# Side-chain changes in a nanobody against 7,8-dihydroneopterin aldolase

Target, 7,8-dihydroneopterin aldolase from Tissierellia bacterium: MTKLLIEDLEVYGYHGVYDFEKTKGQPFVLNCQVKLKDQGDIADDLADTISYVDVLDTLVEGFSQTAYDLVEYAAQEICRQILALDDRIEEVCLRIMKTDPPVEARLSGLGVEVCRSSI

Starting nanobody, numbered sequentially along the chain: QVQLQESGGGLVQAGSSLRLACAATGSISSITAIGWYRQAPGKQRGMVAIINSDGDTFYADSVKGRFTISRDNAKNTVYLQMNSLKPEDTATYYCHAMRLKDASPKAVVDNYWGQGTQVTVSS

Predicted complex (target, then binder):
């Protein structure tokens, strides 16, 4: 089983229900796992793996080009976009964390994790 | 649209300072956030520092206390002052601007990128 892992990707975005989130934005941290379908042993050939650059571009641009009310909806849509990159992708899990959330509680972050499968 | 032109990159020794500049031209009145992303070889492109339209500033954890973002509205230029540079700061630094086109639940955010400027920090 092969997974591509993207950890602690810092991005700026406008997702959220509060007006200041939508107009001013805030920083987020993304963590993504891309599970590949079982294909047995692979050769040392770029055709036998997926492009992590395409996944990274989809994360940054997909997250930055939209401003949804619900971060879980943003995660869902980005997972769908990543799944569409290559038929060999079986599952995508994306965690989106607000690193400075607009709450009174003392937290290190607040967020969601969404997984989507090709099946 | 929006054009971004970066300057100020270079090769420096660890502990040194550099100042990056990003000049914005074009349809700049509606830019809602502008700043810097960086990408080192073999790593993802990630946020470094952002200044929004209200003047609020945000920094990646790895640069807090060392980097300062500022804006000169008269010149439509954003600066990144980079102090106490470390070899891990070596990357291509991209100016990045964001513009909200619509505040509805399906709002579109336009993203603009500069060409990138190389910063190399030797030990």
């Amino acid at each position: 089983m092969t997974k591509l892992l993207i950890e602690d990707l810092e991005v700026y975005g406008y997702h959220g229900v509060y007006d200041f989130e939508k107009t001013k934005g805030q920083p987020f941290v993304l963590n993504c796992q891309v599970k590949l379908k079982d294909q047995g042993d692979i050769a040392d050939d770029l055709a036998d793996t997926i492009s992590y650059v395409d996944v990274l571009d989809t994360l940054v641009e997909g997250f930055s080009q939209t401003a949804y009310d619900l971060v879980e909806y943003a995660a869902q849509e980005i997972c769908r976009q990543i799944l569409a990159l290559d038929d060999r992708i079986e599952e995508v899990c994306l965690r989106i964390m607000k690193t400075d959330p607009p709450v009174e509680a003392r937290l290190s972050g607040l967020g969601v994790e969404v997984c989507r499968s090709s099946i | 649209q929006v054009q971004l032109q970066e300057s100020g990159g270079g090769l420096v020794q660890a502990g040194s300072s550099l100042r990056l500049a990003c000049a914005a031209t074009g349809s700049i009145s509606s830019i809602t956030a502008i700043g810097w992303y960086r990408q080192a070889p073999g790593k993802q492109r990630g946020m470094v520092a952002i200044i929004n339209s209200d003047g609020d500033t945000f920094y990646a954890d790895s640069v807090k206390g060392r980097f300062t973002i500022s804006r000169d509205n008269a010149k439509n230029t954003v600066y990144l002052q980079m102090n106490s540079l470390k070899p891990e700061d070596t990357a291509t630094y991209y100016c990045h601007a964001m513009r909200l086109k619509d505040a509805s639940p399906k709002a579109v955010v336009d993203n603009y990128w500069g060409q990138g400027t190389q910063v190399t920090v030797s030990s």

All structures and binding effects here were computed, and none was measured.

## Round 1: M98Q

When M98Q was modeled, the complex was stabilized relative to the starting design. In CDR3, methionine had rested against target Y12, Y14 and S64. Glutamine kept only the Y14 contact but added a hydrogen bond to it, so an amide may suit this tyrosine better than nonpolar contact alone. The gain came even though binder D61 lost its backbone hydrogen bond to target E10. This variant became the template, the best design so far and the basis for the next change.

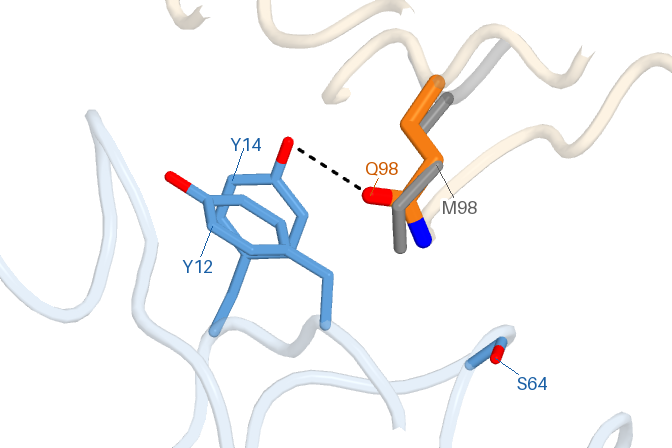
M98Q near target Y12, Y14 and S64, with the old side chain in gray, the new one in orange and target residues in blue. These views use one predicted model apiece and draw its polar contacts as dashes; some don't hold up in repeat predictions, and the text doesn't count them.

## Round 2: N111F

The predicted affinity of N111F came out behind the template's. This CDR3 asparagine had touched target S64 and hydrogen-bonded to its backbone, whereas phenylalanine lay against E61 and Q65 on the same helix. Binder Q44 also lost its hydrogen bond to the target E7 backbone, although the D61 bond returned. A rigid ring may have been an awkward fit against the helix, and N111 stayed.

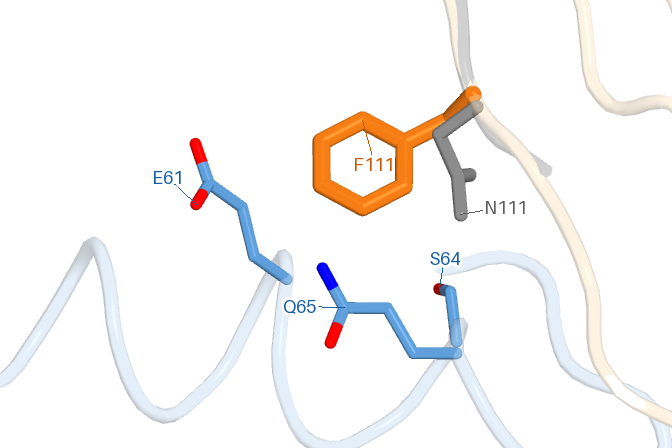
N111F beside target E61, S64 and Q65.

## Round 3: A107R

For A107R, the prediction was improved binding. The CDR3 alanine had offered only a backbone-to-backbone hydrogen bond with target A67. Arginine preserved it, lay against target K22 and A67, and hydrogen-bonded to the backbones of Y14 and K22. Its long reach and donor-rich tip plausibly let it use carbonyl oxygens that alanine could not. Elsewhere, binder D61 regained its bond to target E10, and binder K106 left target Y68. The change joined the template.

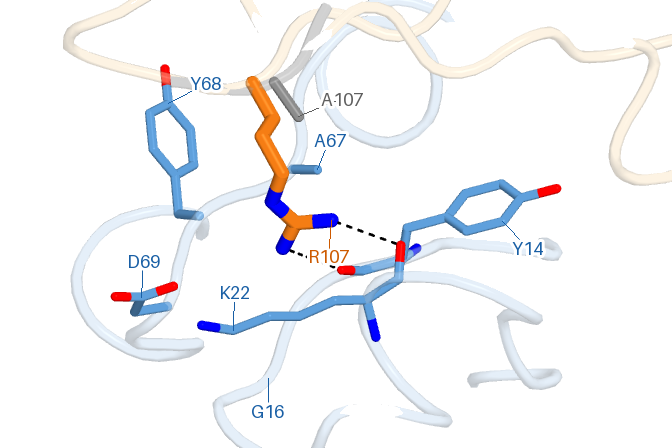
A107R with target Y14, K22, A67 and their neighbors.

## Round 4: D54P

The D54P variant was expected to be about as good a binder as the template. In CDR2, aspartate had formed a salt bridge with target K24, and proline merely touched that lysine. The charge pair apparently added little, as often happens when water competes for both partners. The template kept D54.

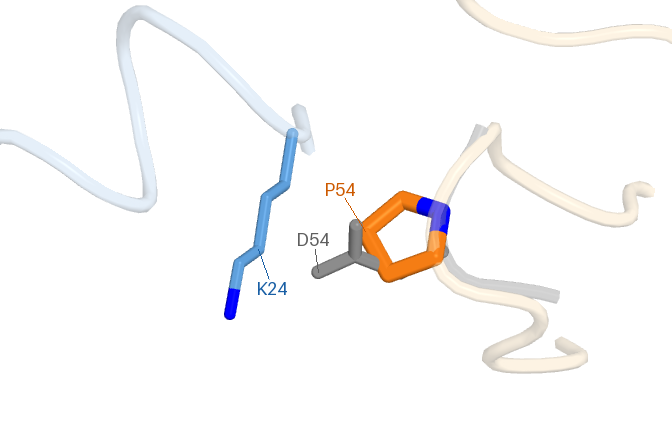
D54P next to target K24.

## Round 5: L100F

Modeling L100F left the stability of the complex essentially unaffected. Leucine and phenylalanine at this CDR3 position both sat against target Y14 and T23. The larger ring found no new partner, which may be why it brought no advantage, and it was not adopted.

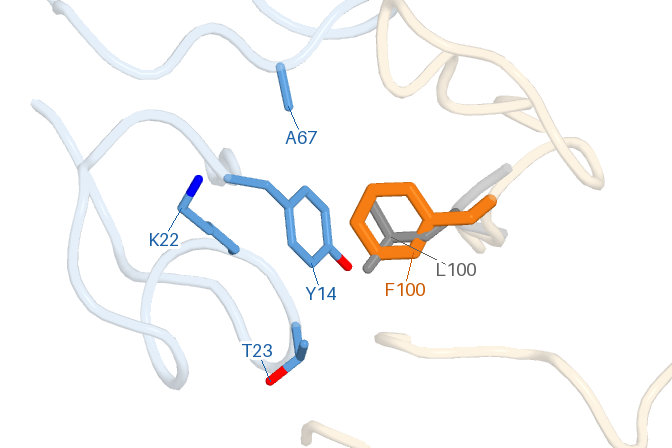
L100F with target Y14, K22, T23 and A67.

## Round 6: V109N

Set against the template, V109N came out far behind in predicted affinity. The CDR3 valine had nestled against target Y14 and Q65 while its backbone hydrogen-bonded to that of Q65. Asparagine kept the backbone bond and the Y14 contact, but lost the side-chain contact with Q65.

Binder L100 and R107 also lost their interactions with target Y14, and new contacts from binder Y37 and K106 did not compensate. Asparagine probably paid for shedding water without forming a new hydrogen bond, and it may have unsettled the loop. V109 was retained.

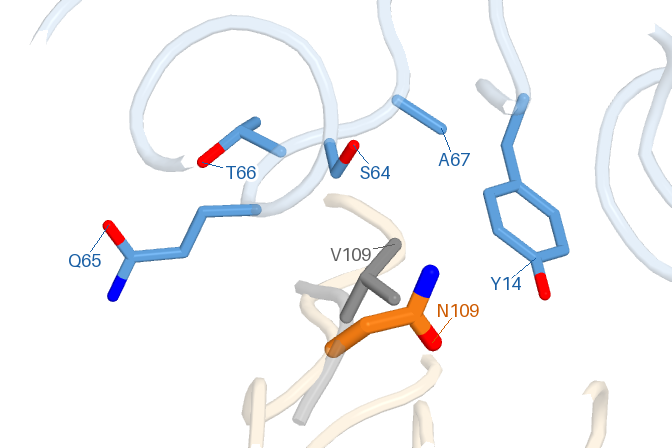
V109N amid target Y14, S64, Q65, T66 and A67.

## Round 7: N111L

N111L was predicted to bind better than the template. Leucine gave up asparagine's hydrogen bond to the target S64 backbone, but spread across E61, S64 and Q65. Even polar residues have carbon atoms to lean on, and a branched aliphatic side chain may fit them better than the ring in round 2 did.

Binder Q98 gained a hydrogen bond to the target Y12 backbone, and binder K106 touched and hydrogen-bonded to target Y68, while L100 and R107 lost contact with target Y14. The template now carried M98Q+A107R+N111L.

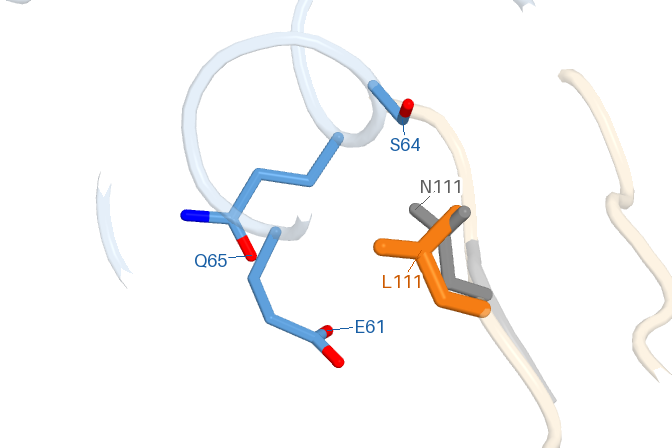
N111L beside target E61, S64 and Q65.

## Round 8: K106S

As for K106S, the model made it about as good a binder as the template. The CDR3 lysine had both touched target Y68 and hydrogen-bonded to it, and serine kept only the contact. That bond seemed to be worth little, perhaps because holding a flexible lysine still has its own cost. K106 stayed.

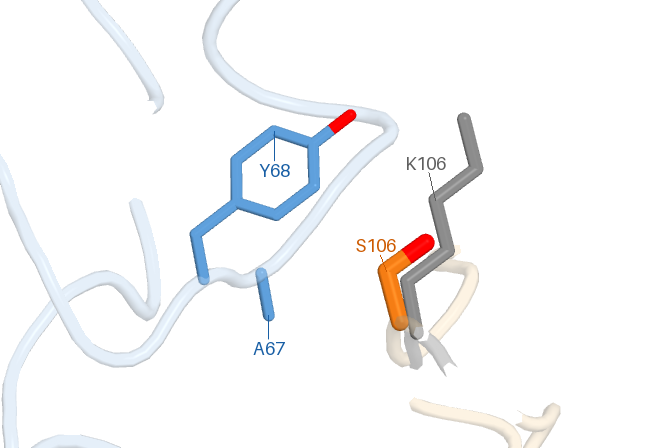
K106S near target A67 and Y68.

## Round 9: L111H

When L111H was modeled, the complex was strongly destabilized. Histidine restored the hydrogen bond to the target S64 backbone, but touched only S64 and gave up leucine's contacts with E61 and Q65. In the binder's framework, Y37 lost its bond to the target Y12 backbone, and Q44 lost its hold on target E7 and L9. The polar ring may have shifted how the whole nanobody sat, so one recovered bond was a poor trade. Leucine remained.

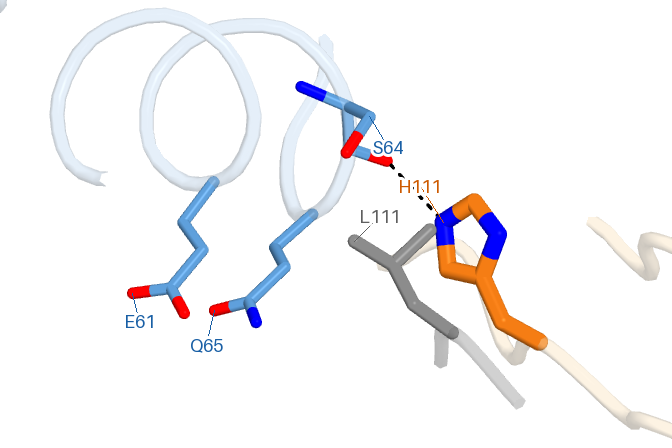
L111H beside target E61, S64 and Q65.

## Round 10: D54T

The computed affinity of D54T came out roughly even with the template's. Threonine still touched target K24 but could not form the salt bridge, and neighboring binder S53 lost its hydrogen bond to that lysine. This again suggested that polar contacts to K24 mattered little. The change was not carried forward.

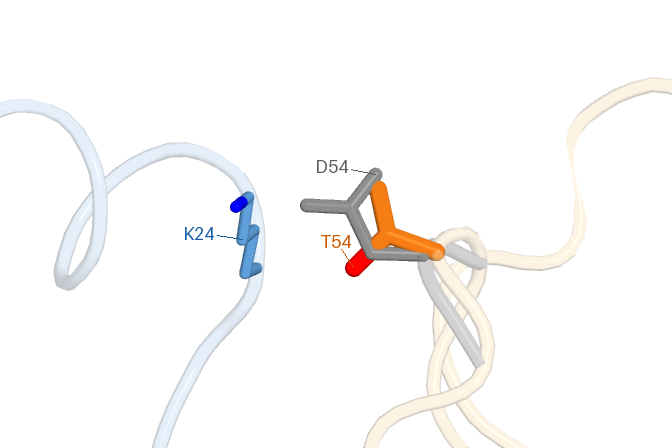
D54T next to target K24.

## Round 11: K101R

With K101R, the binding prediction was essentially unchanged. Neither lysine nor arginine at this CDR3 position made a lasting contact with the target, and the positive charge was preserved. Binder R107 altered how it bonded to the target A67 backbone and binder K106 eased away from target Y68, with no evident net effect. The template kept its lysine.

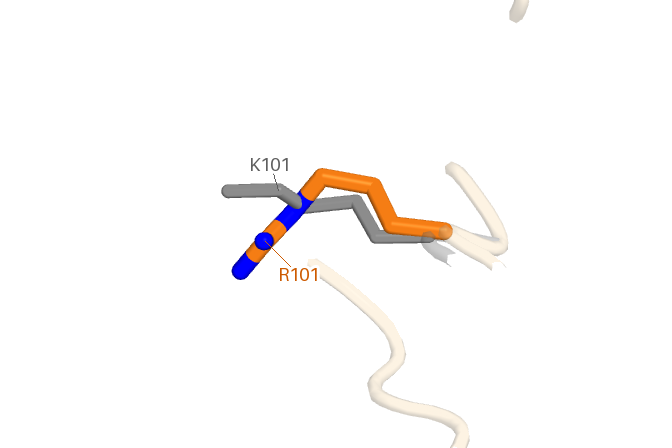
K101R, with no target residue close enough to be drawn.

## Round 12: D54N

Toward this target, D54N was predicted to do about as well as the template. Asparagine, roughly aspartate's shape without the charge, still touched target K24 but lost the salt bridge, making this the cleanest test of that charge. Binder N52 gained a hydrogen bond to target Y12 while binder K106 lost one to target Y68, so some compensation was possible. D54 was left in place.

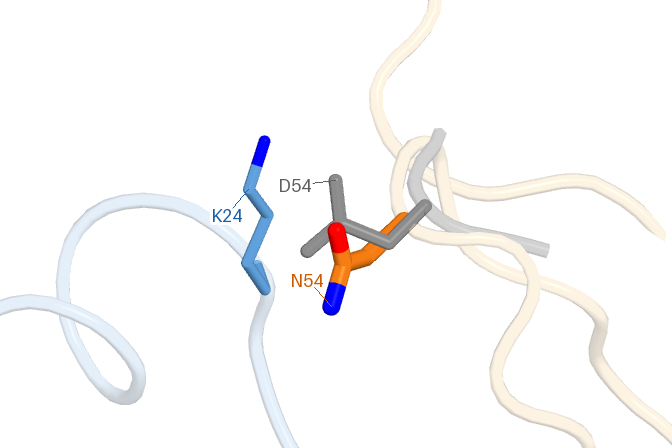
D54N next to target K24.

## Round 13: D54G

The modeled complex was about equally stable with D54G. Glycine lost the salt bridge and only grazed target K24, and binder S53 no longer bonded to that lysine. Binder N52 again picked up target Y12, while K106 let go of target Y68. Even removing the side chain was tolerated, implying that position 54 carried little of the interface. The template did not change.

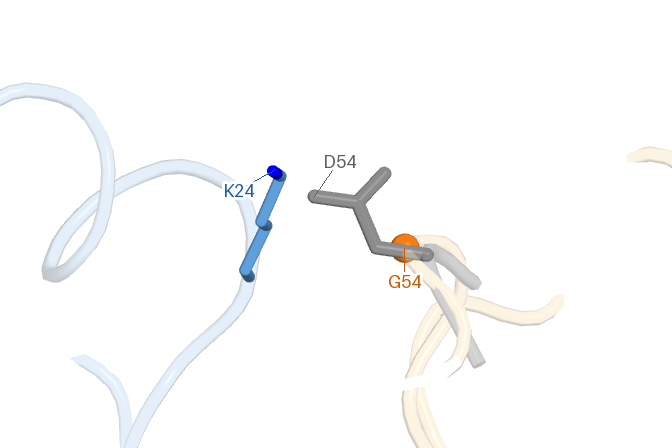
D54G next to target K24.

## Round 14: S53G

In predicted affinity, S53G finished about level with the template. The CDR2 serine had hydrogen-bonded to target K24, whereas glycine made no persistent contact. Binder R107 regained its bond to the target Y14 backbone, and binder W113 lost contact with target E61. The result fit the view that K24 was peripheral, and serine stayed.

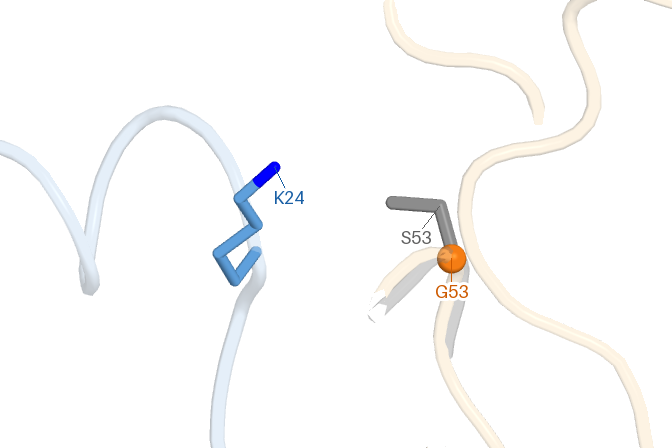
S53G next to target K24.

## Round 15: L111F

For L111F, the prediction was greatly weakened binding. Phenylalanine touched target E61, S64 and Q65 just as leucine had, so the contacts alone did not explain the drop. Together with rounds 2 and 9, it suggested that flat, rigid rings fit this helix surface poorly. The template kept L111.

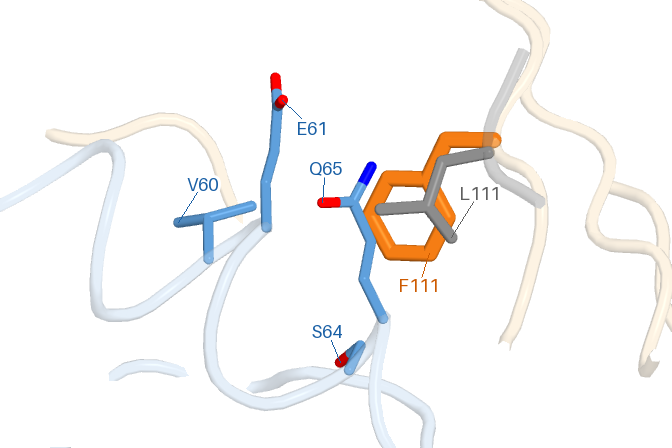
L111F with target V60, E61, S64 and Q65.

## Round 16: V109I

V109I was expected to bind the target about as well as the template did. Isoleucine kept valine's contacts with target Y14 and Q65, including the backbone bond, and also reached T66. Meanwhile, binder K106 and R107 lost hydrogen bonds to target Y68 and the K22 backbone, respectively. Compared with asparagine in round 6, this pointed to a need for a nonpolar, branched side chain, with no net reward for extra size. Valine stayed.

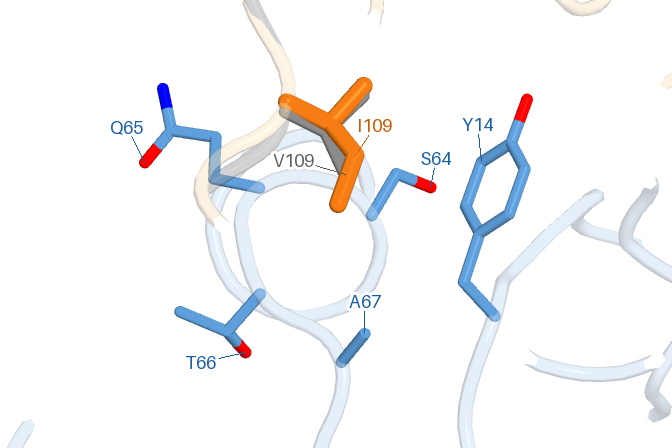
V109I amid target Y14, S64, Q65, T66 and A67.

## Round 17: F58G

When F58G was modeled, the complex was destabilized. The CDR2 phenylalanine had lain against target Y12 and P27, both good partners for an aromatic ring, and glycine reached neither. Binder K106 also left target Y68, and added backbone bonding by binder R107 did not make up the difference. Losing the nonpolar cover over Y12 and P27 was the likely cause, and F58 was kept.

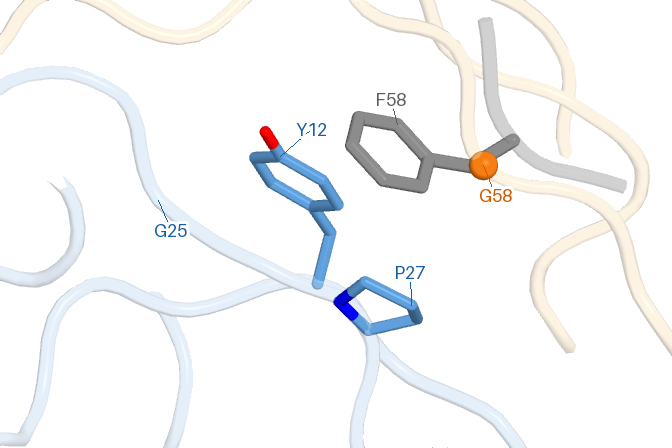
F58G near target Y12, G25 and P27.

## The best design and what the target favors

The best design was the template from round 7, M98Q+A107R+N111L, with a confidently modeled interface and far better predicted binding than the starting nanobody.

Final sequence: QVQLQESGGGLVQAGSSLRLACAATGSISSITAIGWYRQAPGKQRGMVAIINSDGDTFYADSVKGRFTISRDNAKNTVYLQMNSLKPEDTATYYCHAQRLKDASPKRVVDLYWGQGTQVTVSS

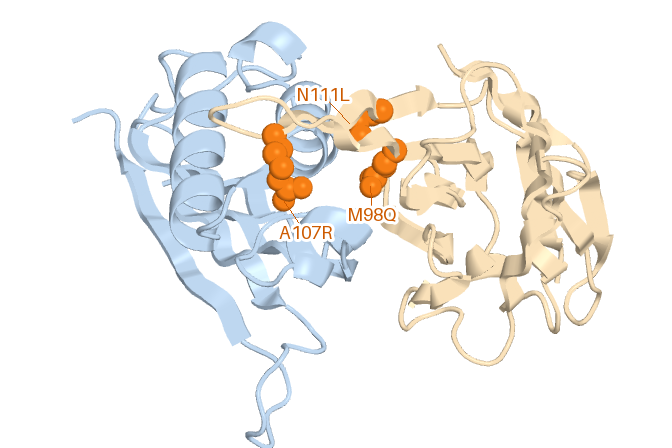
The whole final complex, with the target in pale blue, the binder in pale orange and the side chains that differ from the start as orange spheres.

The predictions favored a binder built around target Y12 and Y14 and the nearby helix. At binder position 98 they preferred glutamine, which hydrogen-bonded to Y14 and the Y12 backbone. At 107 they preferred arginine, long enough to reach the target K22 backbone while its own backbone paired with A67. Position 109 did best with valine or isoleucine against target Y14 and Q65, and 111 with leucine across target E61, S64 and Q65. At 58, phenylalanine covering target Y12 and P27 was worth keeping.

Binder T32, A33, I50, Y37, Q44, M47, D61 and W113 also met the target, with M47 pairing its backbone with that of target E10. They were never changed, so their importance remained untested.

Binder positions 53, 54, 100, 101 and 106 tolerated the changes tried, and neither the salt bridge to target K24 nor the hydrogen bond to target Y68 appeared necessary. The predictions argued against a ring at 111, a polar side chain such as asparagine at 109, and stripping the side chain from 58.